A phenylalanine sits on a strand of the target, a CarD family transcriptional regulator from Eubacteriales, with tyrosines, valines and a proline for neighbours. An 80-residue helical minibinder is modelled against this patch. Every structure and binding verdict here comes from computation, and none from experiment.

Target sequence: MFSVGQTVLYGTNGVCRIEKITTRRVGSSEMEYYVLKPVRSDCSTVFVPTSNETLVSRMRFVKSADEVRAILDDRTFSIDWIDNKNERAERFRGIISGEDCRELVALVRLLHTRAAAVTAQGKRLHIFDDRILREAEKMVGDEIATSLGVTREEAISLIIS

Starting binder: GNEKLSPEEEKEALEILRSLFRQFLYQMRDRLRSKEEKRKFLEKSLQDVSPFKVDEGYPDVRELLEEMFRVFDEAERELQ

Here is the predicted structure of the unmutated complex.
């Protein structure tokens, strides 16, 4: 399904390039792995066993520039604020774990709007919400930056403009 | 010595094992609370994809997992 040279997202490792597909034989075992190199950091090489459907299913292609622009331009999809902290935490964690670009863009927009509103009142975002925002920005910001050939900061500006 | 792995091959196999450990640990981190549940999940998950035999021949995978688990707990605490 995935080929050498393709760029994928892989969880907390962020944007990775598939450097090679390698086979390792240790003792009587022979295993095949995608070898992922994270693009923007000195992060460790990631080895994804091609035979493990759960791990492989977490890999997805970085969206094309056209797909990203369509998501950024579509303002009809939004996420409502939830006052109950426990319900909100469950919803936000679900969006993070789902790793869907459209949902992540909406989450970043929601939390930036909320942060601006509370700052104008002399308050700060709850630490949990701030942590979620930082994680969402990293995930979707790096994807958009890769797709459009811009910095993460520029990608976040595009999301919240 | 009796083995089939050069020092370089062993280093690479351990690199792969560390990568697998992080991936499975991340997969379970919010669902499983006890150290025993995490250990059981990791042992089961590594069974079919580890570059080492689970049961024997090289350093006990169990001992390596315990060391990795200890290191992970220290790192997680520091990131708080």
């Amino acid at each position: 399904m995935f080929s050498v040279g393709q760029t994928v997202l892989y969880g907390t490792n962020g944007v990775c390039r598939i450097e090679k597909i390698t086979t390792r034989r240790v003792g009587s075992s022979e295993m095949e792995y995608y070898v992922l190199k994270p693009v923007r950091s000195d992060c460790s090489t990631v080895f994804v066993p091609t035979s493990n459907e759960t791990l492989v299913s977490r890999m997805r292609f970085v969206k094309s520039a056209d797909e990203v622009r369509a998501i950024l331009d579509d303002r009809t999809f939004s996420i409502d604020w939830i006052d109950n902290k426990n319900e909100r935490a469950e919803r936000f964690r679900g969006i993070i774990s789902g790793e869907d670009c459209r949902e992540l863009v909406a989450l970043v927009r929601l939390l930036h709007t909320r942060a601006a509103a509370v700052t104008a009142q002399g308050k700060r975002l709850h630490i949990f919400d701030d942590r979620i925002l930082r994680e969402a920005e990293k995930m979707v910001g790096d994807e958009i930056a890769t797709s459009l050939g811009v910095t993460r900061e520029e990608a976040i500006s595009l999301i919240i403009s | 010595g009796n083995e089939k792995l050069s020092p370089e091959e062993e280093k690479e196999a351990l690199e792969i094992l560390r990568s697998l450990f992080r991936q499975f640990l991340y997969q379970m981190r919010d669902r499983l609370r006890s150290k025993e549940e995490k250990r059981k999940f990791l042992e089961k998950s590594l069974q079919d994809v580890s570059p080492f035999k689970v049961d024997e021949g090289y350093p006990d995978v169990r001992e390596l997992l315990e060391e990795m688990f200890r290191v992970f707990d220290e790192a997680e605490r520091e990131l708080q």

The binder's first helix lies along the target's Phe47, which meets binder Glu15, Ile16, Ser19 and Gln23. Each round makes replacements in the reference, meaning the best design so far.

Is this binder improved by Leu5Glu, Glu12Tyr and Glu15Asp? It appears not; predicted binding worsens sharply, and the start remains the reference. Binder Glu12 forms a salt bridge with target Arg24, whereas tyrosine rests against Arg24 and Phe47 with no charge to offer. The shorter Asp15 only grazes target Phe47, and Glu5 gives up a faint touch on target Val26. The binder also shifts, losing contacts with target Tyr33 and Pro49. The missing salt bridge may matter, but it is not tested alone.

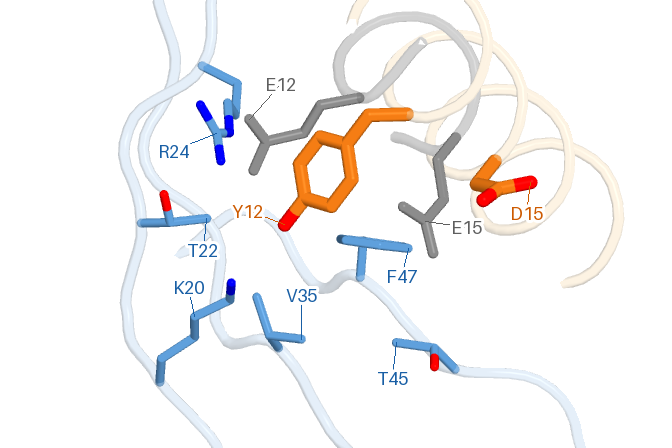
Glu12Tyr and Glu15Asp near target Arg24 and Phe47, with old side chains gray, new ones orange and target residues blue. Dashes in these pictures mark polar contacts in a single prediction; a bond that most other predictions lack is treated as absent in the text.

Where does the Leu20Met, Ser50Trp and Pro51Val variant stand in predicted binding? Far behind the reference. Binder Leu20 nestles against target Tyr33 and Pro49, while positions 50 and 51 just brush Tyr33 and its surroundings. The variant has no reliable placement, so its contacts cannot be read. A bulky tryptophan, or the loss of proline's rigidity, could disturb the fit.

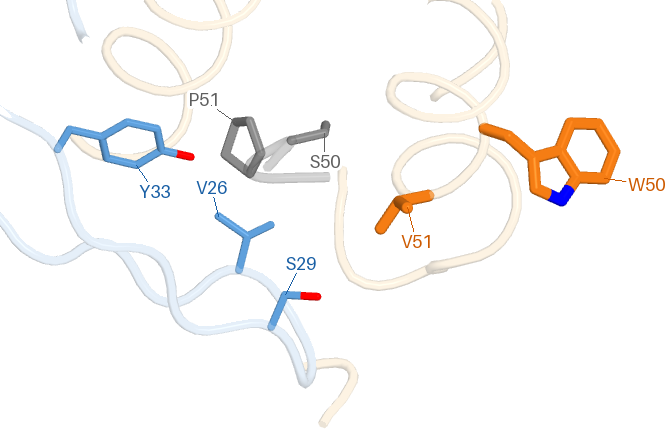
Pro51Val and Ser50Trp, laid onto the earlier pose, near target Val26, Ser29 and Tyr33.

Glu36Ala with Asp60Glu: keep or toss, binding-wise? Either; predicted binding is about the same, and the reference stays. These binder positions, in the second and third helices, have no lasting contact with the target before or after, which probably explains the indifference.

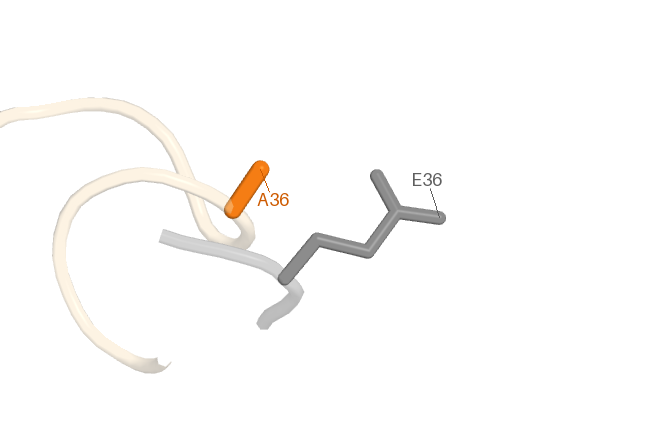
Glu36Ala, with no target residue close enough to be drawn.

Do Ser19Trp and Phe52Met improve the binder? It appears not; predicted binding falls steeply, and they are dropped. Binder Ser19 lies against target Phe47 and hydrogen-bonds to its backbone, while binder Phe52 skims target Val26. The variant cannot be positioned with confidence. Tryptophan probably cannot reproduce serine's close approach to the strand, though the methionine may contribute too.

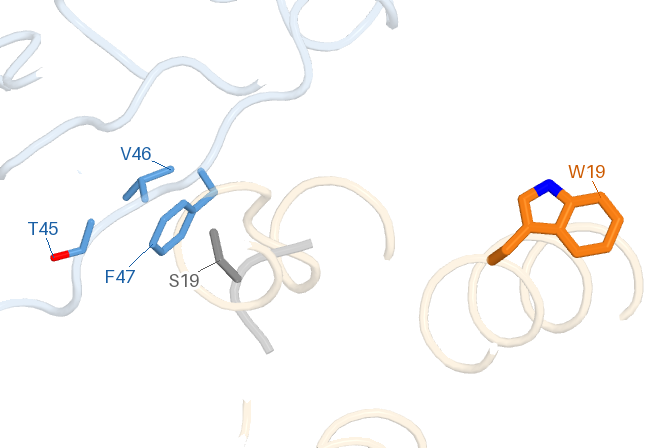
Ser19Trp, laid onto the earlier pose, beside target Thr45, Val46 and Phe47.

How does the Ile16Leu, Ser50Trp and Phe52Tyr variant compare with the reference? It is predicted to trail by a long way. Binder Ile16 fits among target Arg24, Tyr33 and Phe47; the other two positions touch only lightly. Leucine is as greasy as isoleucine but branches farther out, which may suit that niche less well. With no dependable pose, the cause stays open.

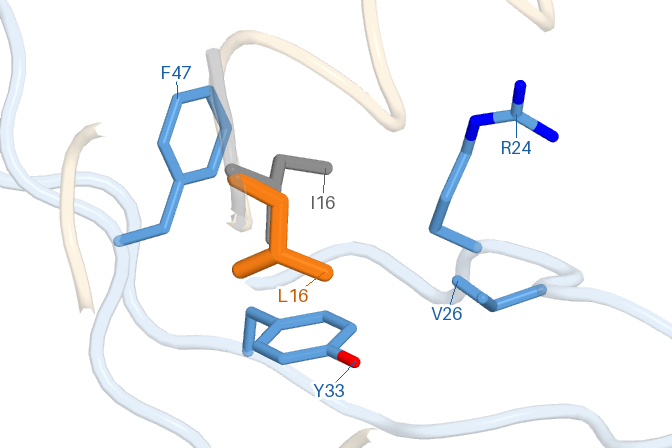
Ile16Leu among target Arg24, Val26, Tyr33 and Phe47.

Gln23Lys, Tyr26His and Pro51Asn: keep or toss? Toss; modelled binding is much worse, and no clear pose emerges. Binder Gln23 hydrogen-bonds to target Tyr10 and the Phe47 backbone. Its amide can both donate and accept hydrogen bonds, while lysine only donates. Histidine offers less surface than binder Tyr26, which leans on target Thr12 and Arg58, and Asn51 removes the proline near target Val26. Any of these could be costly.

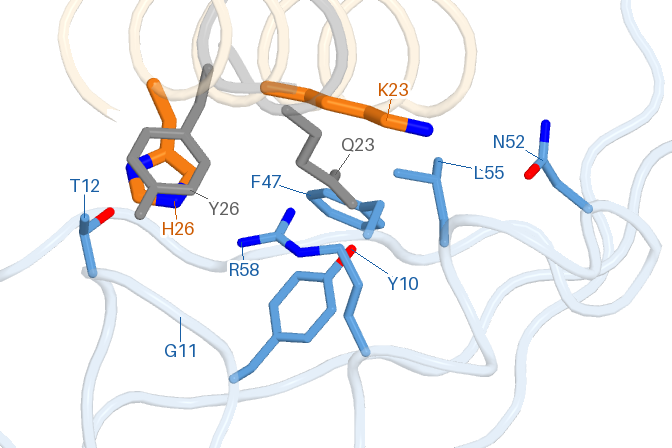
Gln23Lys and Tyr26His, laid onto the earlier pose, near target Tyr10, Thr12, Phe47 and Arg58.

Is the binder improved by Glu15Ile, Leu20His and Phe24Pro? It appears not; predicted binding is far weaker, so the reference holds. The original residues rest on target Phe47, the Tyr33 and Pro49 pair, and Leu55, respectively. The variant finds no convincing placement. Histidine brings polarity to a greasy contact, and a proline within a helix tends to kink it, so the main binding helix itself may suffer.

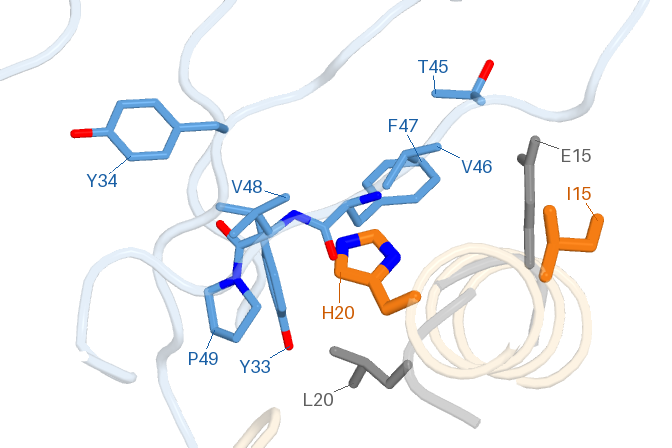
Leu20His and Glu15Ile, laid onto the earlier pose, near target Tyr33, Phe47 and Pro49.

Where does Gln23Met with Pro51Val leave predicted binding? Far behind the reference, with an uncertain pose. Methionine is close to glutamine in size but lacks the amide that bonds to target Tyr10 and the Phe47 backbone. Losing those bonds is a plausible cause, although the binder's proline near target Val26 and Tyr33 goes at the same time.

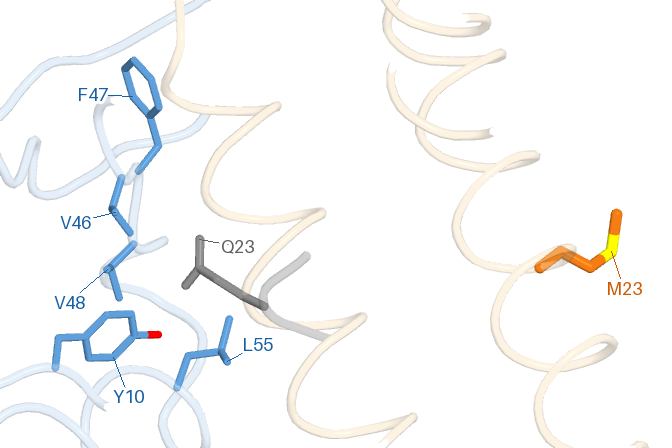
Gln23Met, laid onto the earlier pose, near target Tyr10, Val46, Phe47 and Leu55.

Ile16Leu with Ser50Ile: keep or toss? Toss; computed binding drops heavily, and the placement is unreliable. Leucine again replaces the isoleucine beside target Tyr33 and Phe47, while a larger, greasy residue replaces the serine grazing target Met31 and Tyr33. Both Ile16Leu variants also enlarge binder position 50, so the two effects cannot be separated.

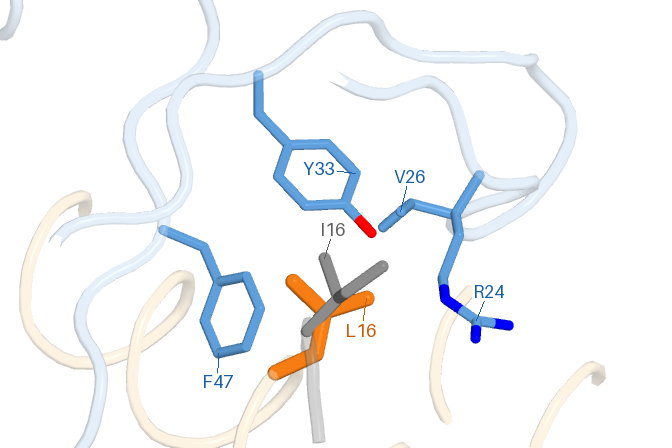
Ile16Leu beside target Arg24, Val26, Tyr33 and Phe47.

Do Ile16Val, Ser19Gln and Val49Lys improve the binder? It appears not; predicted binding is much poorer, with no trustworthy pose, and none is kept. Valine shortens the residue that meets target Phe47, and glutamine lengthens the one bonded to its backbone. Binder Val49 lies on target Pro49 and bonds to target Tyr33 through its own backbone; lysine adds a charge that may sit badly there.

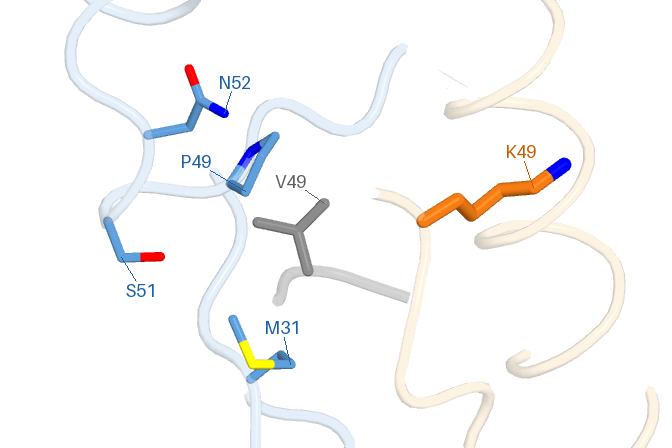
Val49Lys, laid onto the earlier pose, near target Met31, Pro49, Ser51 and Asn52.

Where does the Phe24Ser and Phe41Leu variant stand in predicted binding? Far ahead, and it becomes the reference. Binder Phe24 rests on target Leu55, but serine makes no lasting contact; Leu41 reaches target Thr54, where phenylalanine had no steady partner. The binder shifts. Its Lys44 now meets target Asn52 and forms a salt bridge with Glu53, and its Asp48 settles on target Pro49. Binder Leu20 and Val49 lose their contacts with target Tyr33, and binder Tyr26 leaves target Arg58. Removing two bulky rings may let the second helix seat better, though neither replacement can claim that alone.

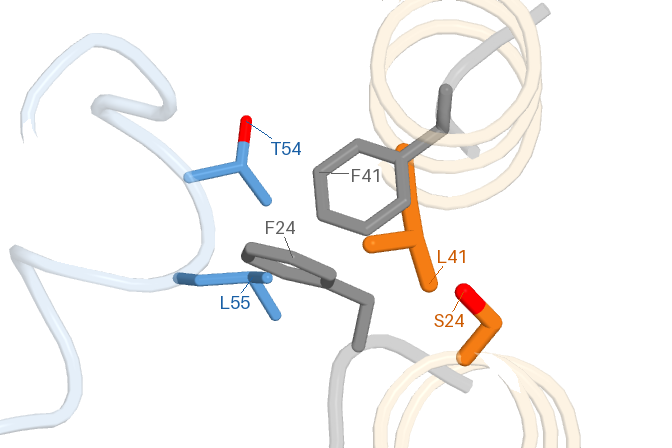
Phe41Leu and Phe24Ser near target Thr54 and Leu55, with the old binder laid onto the new pose.

Gln27Tyr, Lys44Glu and Asp55Tyr: keep or toss? Keep; predicted binding plainly improves, making this the reference. Binder Gln27 lies against target Arg58, and the broader tyrosine also covers target Tyr10 and Leu55. Binder Tyr55 reaches target Val26, where aspartate had no steady contact. Glu44 gives up the salt bridge and sits near the like charge of target Glu53, but hydrogen-bonds to Thr54 and to the backbone of both residues. Meanwhile binder Lys40 takes over the bridge to Glu53. The added packing and hydrogen bonds seem together to outweigh any repulsion.

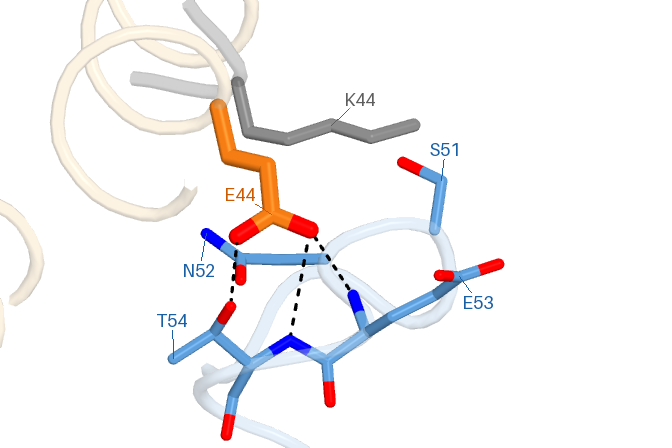
Lys44Glu beside target Ser51, Asn52, Glu53 and Thr54.

Is the binder improved by Tyr26Ala, Arg33Asp and Lys40Asn? It appears not; predicted binding hardly changes, and the reference stays. Binder Tyr26 covers target Gly11 and Thr12, while alanine just brushes Thr12. Binder Arg33 trades a salt bridge with target Glu90 and packing on Arg93 and Ser97 for aspartate's hydrogen bond to Ser97. Asn40 loses the bridge to target Glu53 and only grazes Thr54. The contacts do not explain why such losses cost so little; perhaps these positions are peripheral.

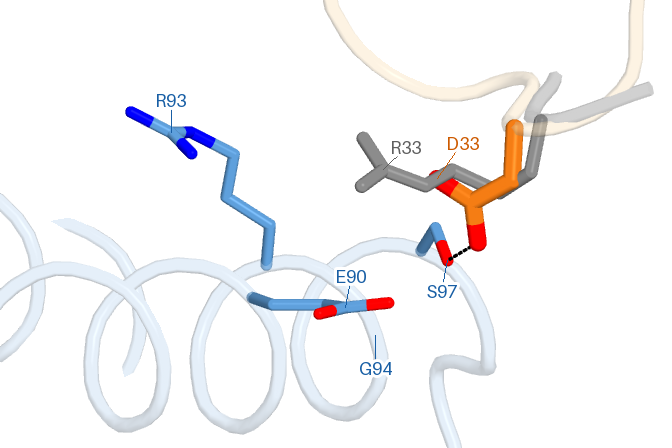
Arg33Asp near target Glu90, Arg93, Gly94 and Ser97.

How does the Ser19His and Val54Ile variant compare with the reference? It is predicted to fall far behind, with no secure placement. Histidine puts a ring where binder Ser19 bonds to the target's Phe47 backbone, and isoleucine adds bulk where binder Val54 lies against target Gly27. Either spot may be short of room.

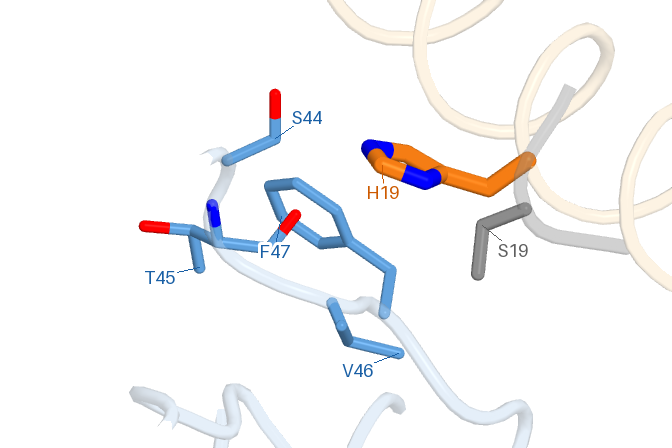
Ser19His beside target Ser44, Thr45, Val46 and Phe47.

Ser19Tyr with Pro51Leu: keep or toss? Toss; predicted binding is far worse. Tyrosine lies on target Val46 and Phe47 and hydrogen-bonds to Asn13, but serine's backbone bond is gone. Binder Gln23 also loses its hold on target Tyr10 and the Phe47 backbone. Leu51 keeps target Val26 and exchanges Ser29 for Met31. New contacts elsewhere, including binder Glu12 with target Tyr33, seem not to compensate. The large ring may be prying the helix off the strand.

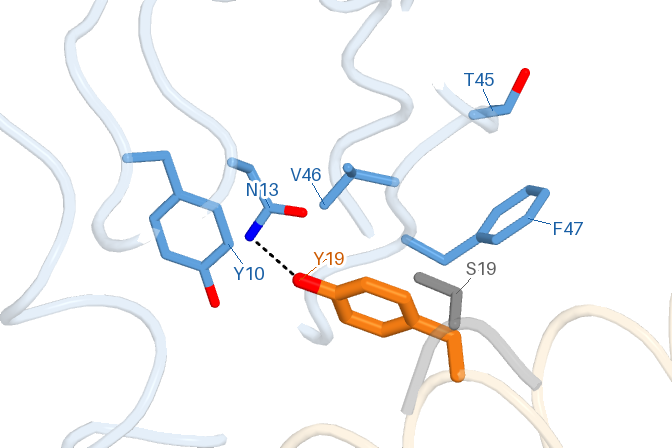
Ser19Tyr near target Tyr10, Asn13, Val46 and Phe47.

The best design carries Phe24Ser, Gln27Tyr, Phe41Leu, Lys44Glu and Asp55Tyr. It has a confidently modelled interface and is predicted to bind far better than the start.

Its sequence: GNEKLSPEEEKEALEILRSLFRQSLYYMRDRLRSKEEKRKLLEESLQDVSPFKVYEGYPDVRELLEEMFRVFDEAERELQ

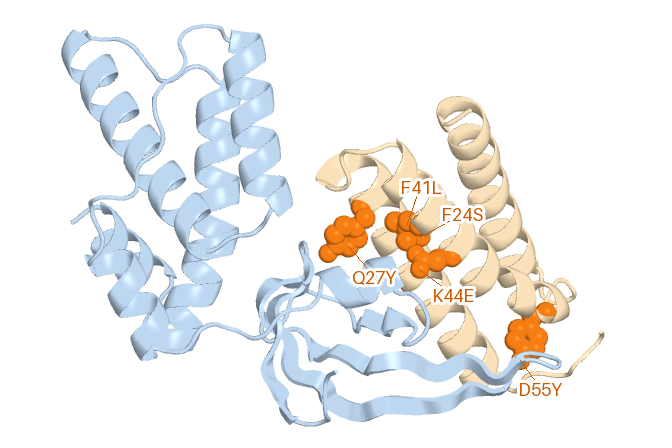
The whole final complex, target pale blue and binder pale orange, with side chains that differ from the start as orange spheres.

The predictions favor a helix held close to the target's Phe47 strand: a small hydrogen-bonding serine at binder position 19, a glutamine at 23 to link that strand with target Tyr10, and greasy Ile16 and Leu20 against target Tyr33, Phe47 and Pro49. Binder Glu12 supplies an acid for target Arg24.

Around that core, they favor smaller residues at binder positions 24 and 41 as a pair, tyrosines at 27 and 55 for broad packing, and a hydrogen-bond acceptor at 44 facing target Glu53 and Thr54. Binder positions 26, 33 and 40 look tolerant, as do 36 and 60.

They disfavor enlarging binder Ser19 or Ser50, removing the amide of Gln23, replacing Ile16 or Pro51, and putting proline within the first helix. Because replacements always come in groups, these preferences are inferences about combinations rather than verdicts on single residues.